# Mutating a minibinder against a Corynebacterium RapZ C-terminal domain-containing protein

The target, which may be one domain of the full protein, has this sequence: MIQFVSYGIKNGPPPAFDVLIDCLDLPDPSPVVLDTPGTTAEVAEVILGANPLVQSWLQVVTALVLERMKTDGSFTVAFACSAGWHRSPFAAEHVAAMLRAAGVEVAVCHRDLEVIG

The starting design is a 91-residue minibinder: DEDDELTEEDRELLKEIFELAKEILGLSDEEVKRLEKRARKDEAAAIAAALNLSVQIQREFGADENEEKRRIRRRFWRAVIRLFQRIQARR

Predicted structure:
């Protein structure tokens, strides 16, 4: 089972992971979208529209996960951004969607979009 | 294979990818020469090499990573993305 976890660096220590994807290079949508999470089409349109390299970035991450699968049957990919609200949930969802379209089972958790008890 | 020959700019990106990977992974000059020669064969070989290096570098996230190492890893990552984007743009 492949597991994706998105999180914010400023919200405490990282979750356990085997692969860390740094999402800080993605365009920051917060100046335009303040209270809508990265799991929505609205945030996705802003991030994808801000820089044509975003789609290539997503494809490279997807290819990296597929390459890791050649040696590992189960592993965790952590997606990191600053607050864990926009960029890392966006990246985790879009890469997961590409993998699922290729027949790969992926579980996704957005740590900082949930209540932390 | 329907692969195209790498452009000069693709080769420059590939050279940068290998130099940065050498620094991150501690590869020898001889190892880099051998790997880079194989990667320059065609677009498919270049992509495969970039992905393999990416996997190795992701395993080397380091408990004691400083700002300089993080900057080098970011440059590596950006070069890989640019190579992919350039190859895709020709399709």

The site centers on a helical stretch of the target from P52 to T71. Its middle presents the hydrophobic side chains of W57, V60, V61, A63 and L64, while the charged E67 and R68 lie toward one end. Target V19 and L20 sit on a nearby strand, and D25 and D72 in loops. The binder meets this surface mainly with helices 3 and 4.

Every structure and outcome described here is a computational prediction, untested by experiment. Each variant is compared with its parent, the best design up to that point.

## Contacts along the target helix

The first variant carries I81L in binder helix 4, where the isoleucine rests against target S56, W57 and V60. It ranks far worse than the parent. No reliable binding pose emerges, so the leucine's contacts are unknown. Since the two residues are equal in size, the fit probably depends on where the side chain branches.

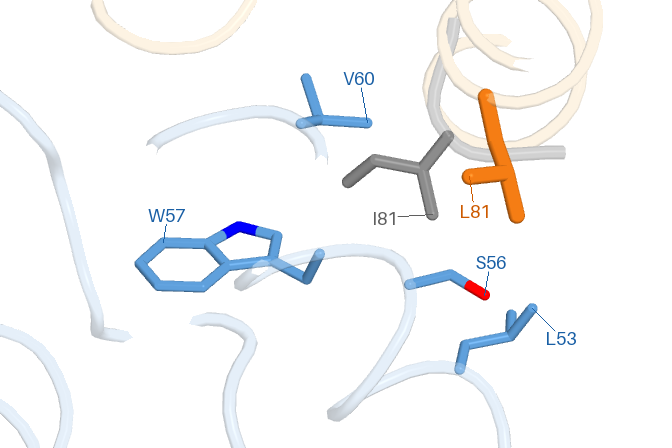
I81L is shown with target L53, S56, W57 and V60, with the old side chain gray, the new one orange and target residues blue. These views use one predicted model apiece and draw its polar contacts as dashes; some don't hold up in repeat predictions, and the text doesn't count them.

In binder helix 3, R59L replaces an arginine that lies against target R68, hydrogen-bonds to T71 and forms a salt bridge with D72. Predicted affinity is much lower, and the binder cannot be placed with confidence. Leucine can make neither polar interaction, which suggests that these outweigh any repulsion between the arginines.

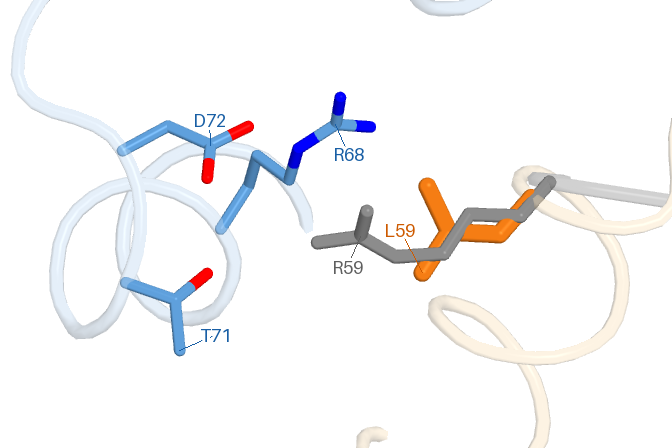
R59L is overlaid on the parent's pose beside target R68, T71 and D72.

Q85N shortens a glutamine in binder helix 4 that touches target L53 and S56. The mutation is predicted to impair binding severely, and the pose becomes uncertain. Asparagine keeps the amide but has one less methylene, so it may fall short of the target helix.

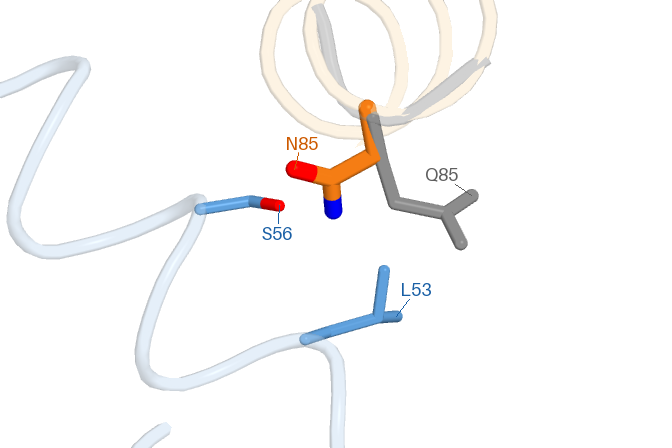
Q85N is overlaid on the parent's pose beside target L53 and S56.

Q85H puts a ring in place of the same glutamine, next to target L53 and S56. The modelled interaction gets stronger, and this variant becomes the parent. Histidine keeps both contacts, reaches target P52 and hydrogen-bonds to S56, although binder R59 stops touching target R68. The imidazole likely suits this spot because it offers both a flat packing surface and polar nitrogens.

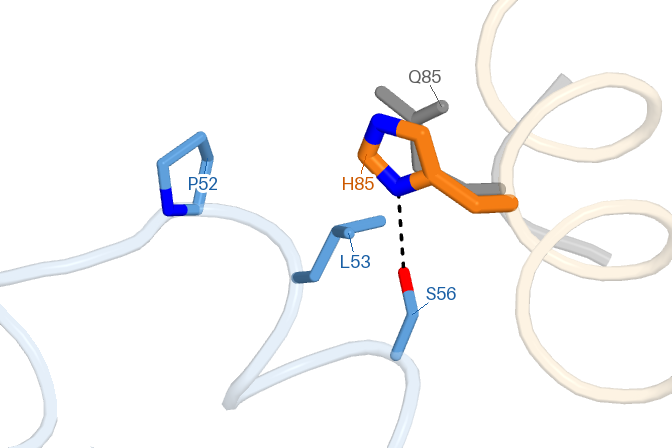
Q85H appears with target P52, L53 and S56.

## Charged and polar side chains around the site

R78E reverses the charge of an arginine in binder helix 4 that forms a salt bridge with target D25. Predicted affinity is about the same, and the parent stays. The glutamate now sits near a like charge with no evident penalty, perhaps because water screens this pair.

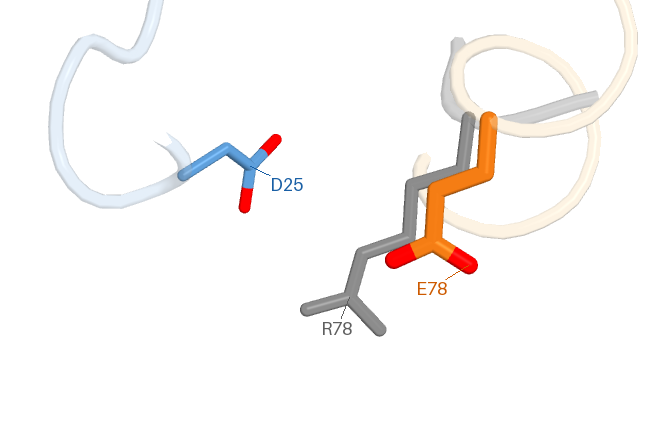
R78E is shown beside target D25.

N52R lengthens a residue in binder helix 3 that only grazes target E67. The variant ranks better, so the parent is now N52R+Q85H. The arginine lies against E67, while binder R59 regains contact with target R68 and binder F61 loses contact with target L20. No salt bridge to E67 appears, so the gain may come from added packing and a general attraction between opposite charges.

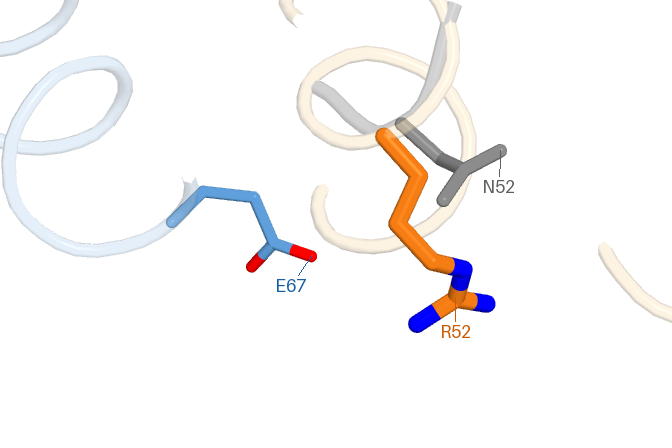
N52R is shown beside target E67.

Q58R alters a glutamine in binder helix 3 that touches target V19 and hydrogen-bonds to the backbone of L20. The mutation is expected to hurt binding and is not kept. Arginine finds no stable partner on the target. Binder V55 and R59 also lose contact with target R68, though binder R52 gains a salt bridge with target E67. A longer, positive side chain may be hard to accommodate between the target's strand and R68.

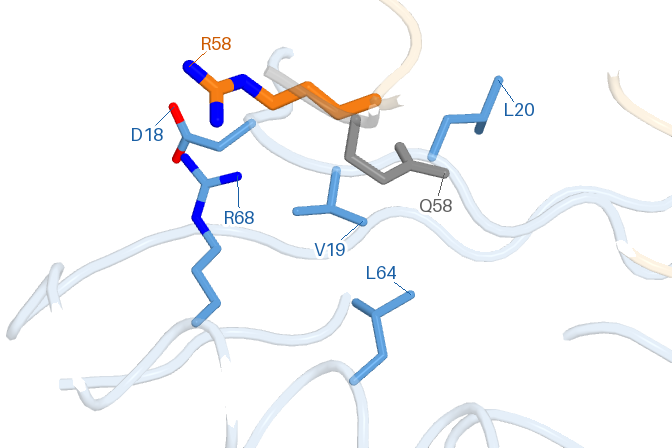
Q58R appears among target D18, V19, L20, L64 and R68.

## Packing on the target helix

L51I changes the branching of a residue in binder helix 3 that rests on target A63 and E67. Predicted affinity is higher, making L51I+N52R+Q85H the parent. Isoleucine touches the same residues, but binder W77 now also reaches target W57. A small adjustment in how the helices sit together could explain the gain.

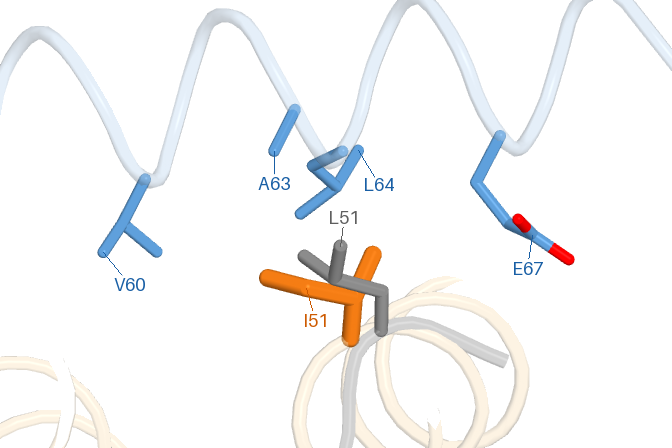
L51I is shown with target V60, A63, L64 and E67.

H85L replaces the binder histidine that contacts target P52, L53 and S56 and hydrogen-bonds to the serine. The modelled interaction gets much weaker, so histidine stays. Leucine still touches L53 and S56 but loses P52 and the hydrogen bond. Taken with the glutamine and asparagine results, this suggests that the position needs both reach and polarity.

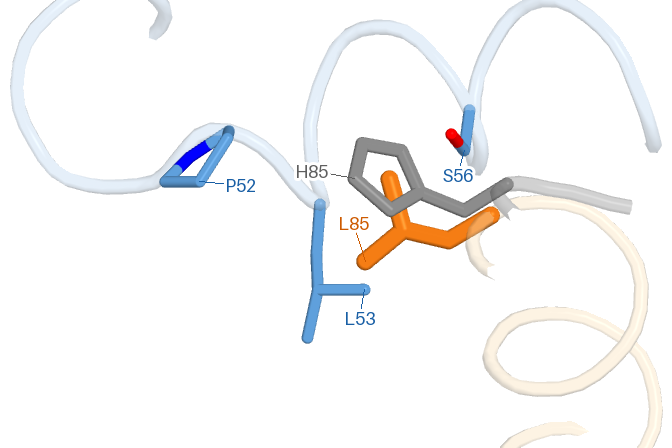
H85L appears with target P52, L53 and S56.

## The target's D25 loop and nearby strand

R78K keeps the positive charge of the binder arginine that pairs with target D25. The ranking hardly moves, and the mutation is not carried forward. Lysine makes only marginal contact with D25. As with R78E, the salt bridge seems to contribute little.

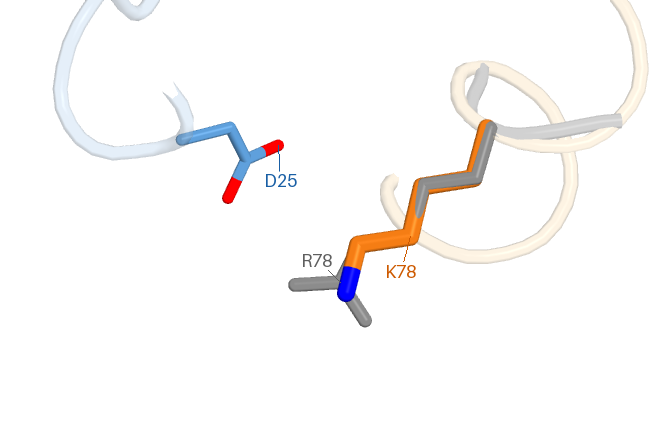
R78K is shown beside target D25.

Q58E puts an acid in place of the binder glutamine that contacts target V19 and the L20 backbone. Predicted binding is essentially unchanged, and the parent stays. Glutamate keeps the V19 contact but loses the hydrogen bond; elsewhere, binder V80 settles against target V60 and binder W77 leaves target W57. The hydrogen bond therefore looks dispensable, and the Q58R penalty more likely reflects size, charge or lost packing.

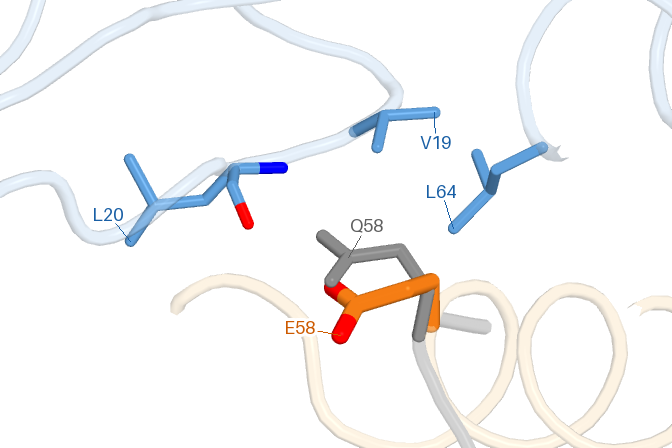
Q58E appears with target V19, L20 and L64.

## In and around the hydrophobic face

I51Q places a polar side chain where the binder's isoleucine meets target A63 and E67. The variant ranks far worse and is discarded. Glutamine only brushes A63, and other contacts along helix 3 shift. Binder R52 and R59 lose their packing against target E67 and R68, respectively, while binder Q58 loses its hydrogen bond to target L20 and touches L64. A compact hydrophobic residue here probably helps seat the whole helix.

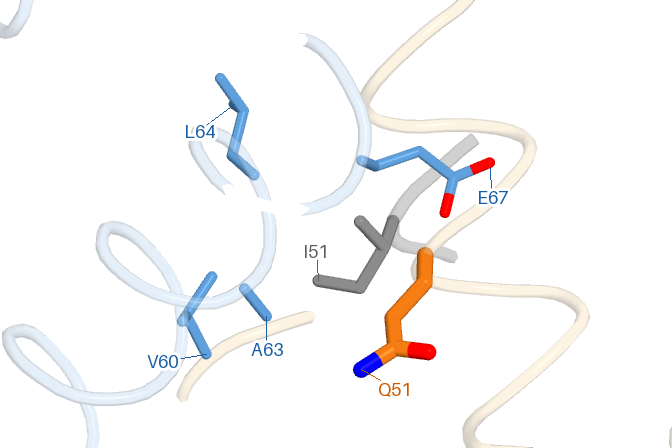
I51Q is shown with target V60, A63, L64 and E67.

F84Y adds a hydroxyl to a ring in binder helix 4 that lies on target S56, Q59 and V60. It is expected to neither help nor hurt, and phenylalanine stays. Tyrosine touches the same residues, suggesting that the shared ring does the packing.

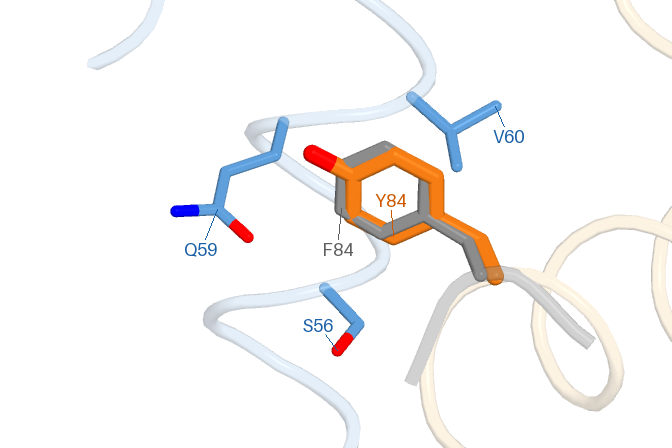
F84Y appears with target S56, Q59 and V60.

V80L enlarges a residue in binder helix 4 that scarcely reaches target V60. Predicted affinity stays level, so the parent is retained. Leucine does make fuller contact with V60, but it may add little where binder W77, I81 and F84 already cover that residue.

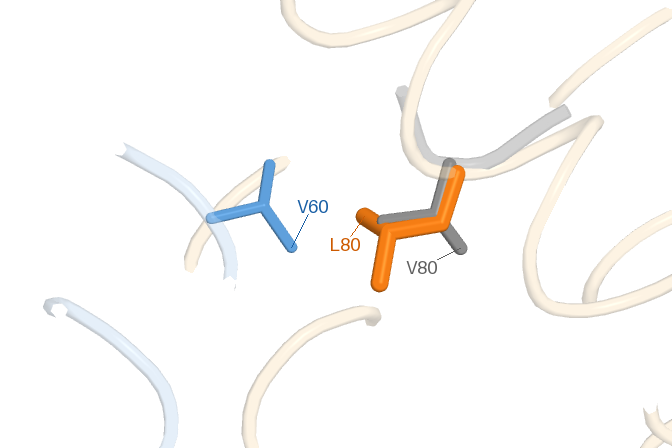
V80L is shown beside target V60.

R74Q neutralizes an arginine in binder helix 4 that forms a salt bridge with target D25 in the starting design but only skims it in the parent. The variant ranks about the same and is not adopted. Glutamine lightly touches target D22 and D25, consistent with a peripheral position.

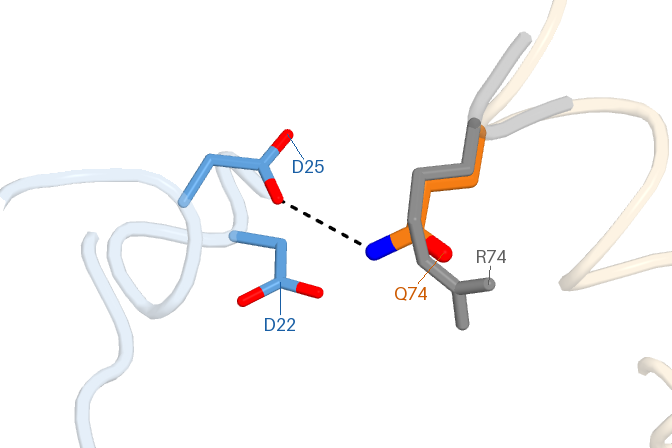
R74Q appears with target D22 and D25.

W77K replaces the tryptophan in binder helix 4 that spreads across target W57, V60, V61 and L64. It is predicted to impair binding greatly and is dropped. The complex has no dependable pose. A likely cause is that a slender, charged lysine cannot cover the hydrophobic patch as the broad indole does, and would be costly to bury.

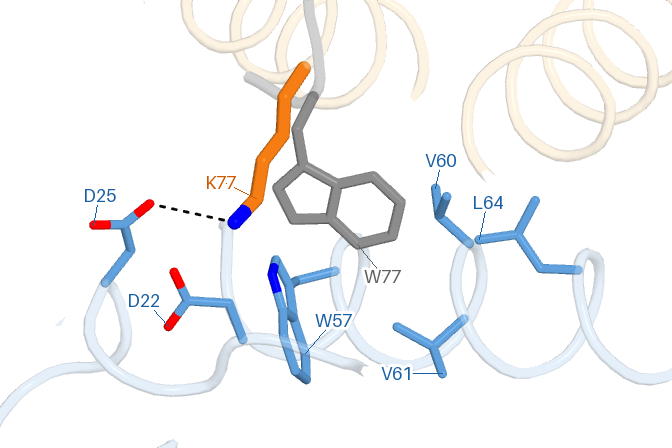
W77K is shown among target D22, D25, W57, V60, V61 and L64.

## The loop after binder helix 3

F61L removes an aromatic ring from the binder loop, where it rests on target L20 in the current parent. The modelled interaction is about as strong as before, and the parent stays. Leucine maintains the contact, so the ring appears unnecessary.

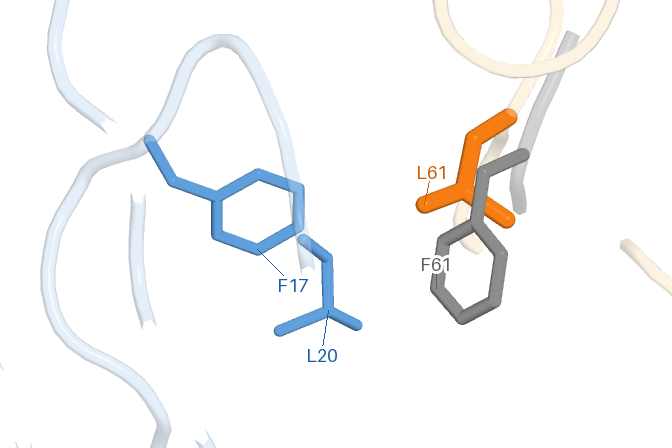
F61L appears with target F17 and L20.

F61M substitutes a flexible methionine for the same phenylalanine against target L20. Predicted affinity again changes little, and the mutation is not kept. Methionine hardly reaches L20, which suggests that this contact carries little weight.

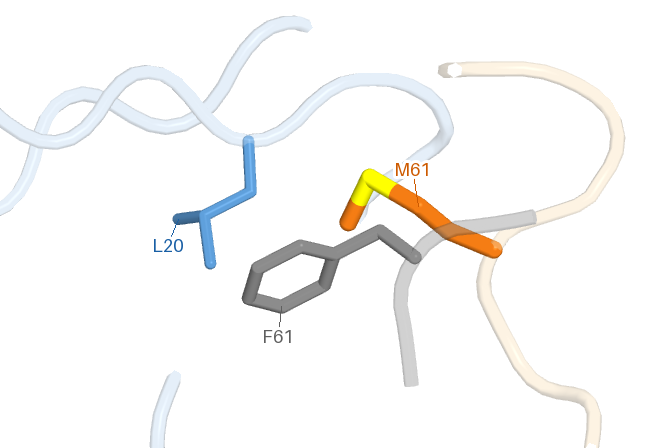
F61M is shown beside target L20.

## The whole interface

The best design is L51I+N52R+Q85H, which ranks far better than the start and has a confidently predicted interface.

Its sequence is: DEDDELTEEDRELLKEIFELAKEILGLSDEEVKRLEKRARKDEAAAIAAAIRLSVQIQREFGADENEEKRRIRRRFWRAVIRLFHRIQARR

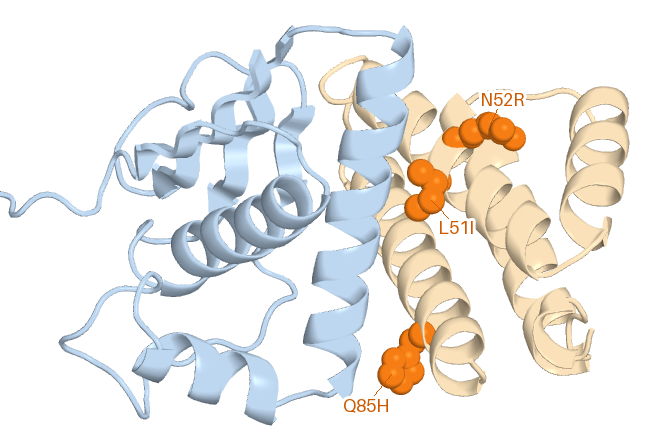
The final complex shows the target in pale blue and the binder in pale orange, with the side chains of L51I+N52R+Q85H as orange spheres.

The predictions favor a binder that covers the hydrophobic face of the target helix with closely fitting side chains. On binder helix 4, this means a broad aromatic W77 over target W57, V60, V61 and L64, with isoleucine beside it at 81. On helix 3, it means isoleucine at 51 against target A63 and E67. Shape appears to matter, since isoleucine outranks leucine at both positions.

Around this core, the favored residues are polar and long enough to reach their partners: binder H85 at target P52 and S56, binder R52 along target E67, and binder R59 at target T71 and D72. Binder position 58 accepts glutamine or glutamate against target V19. Binder positions 61, 74, 78, 80 and 84 tolerate the mutations tried, with no predicted gain.

The predictions argue against glutamine at binder position 51, lysine at 77 and leucine at 81, where close hydrophobic fit seems important. At the polar margins, they disfavor leucine at 59 or 85, the short asparagine at 85, and arginine at 58.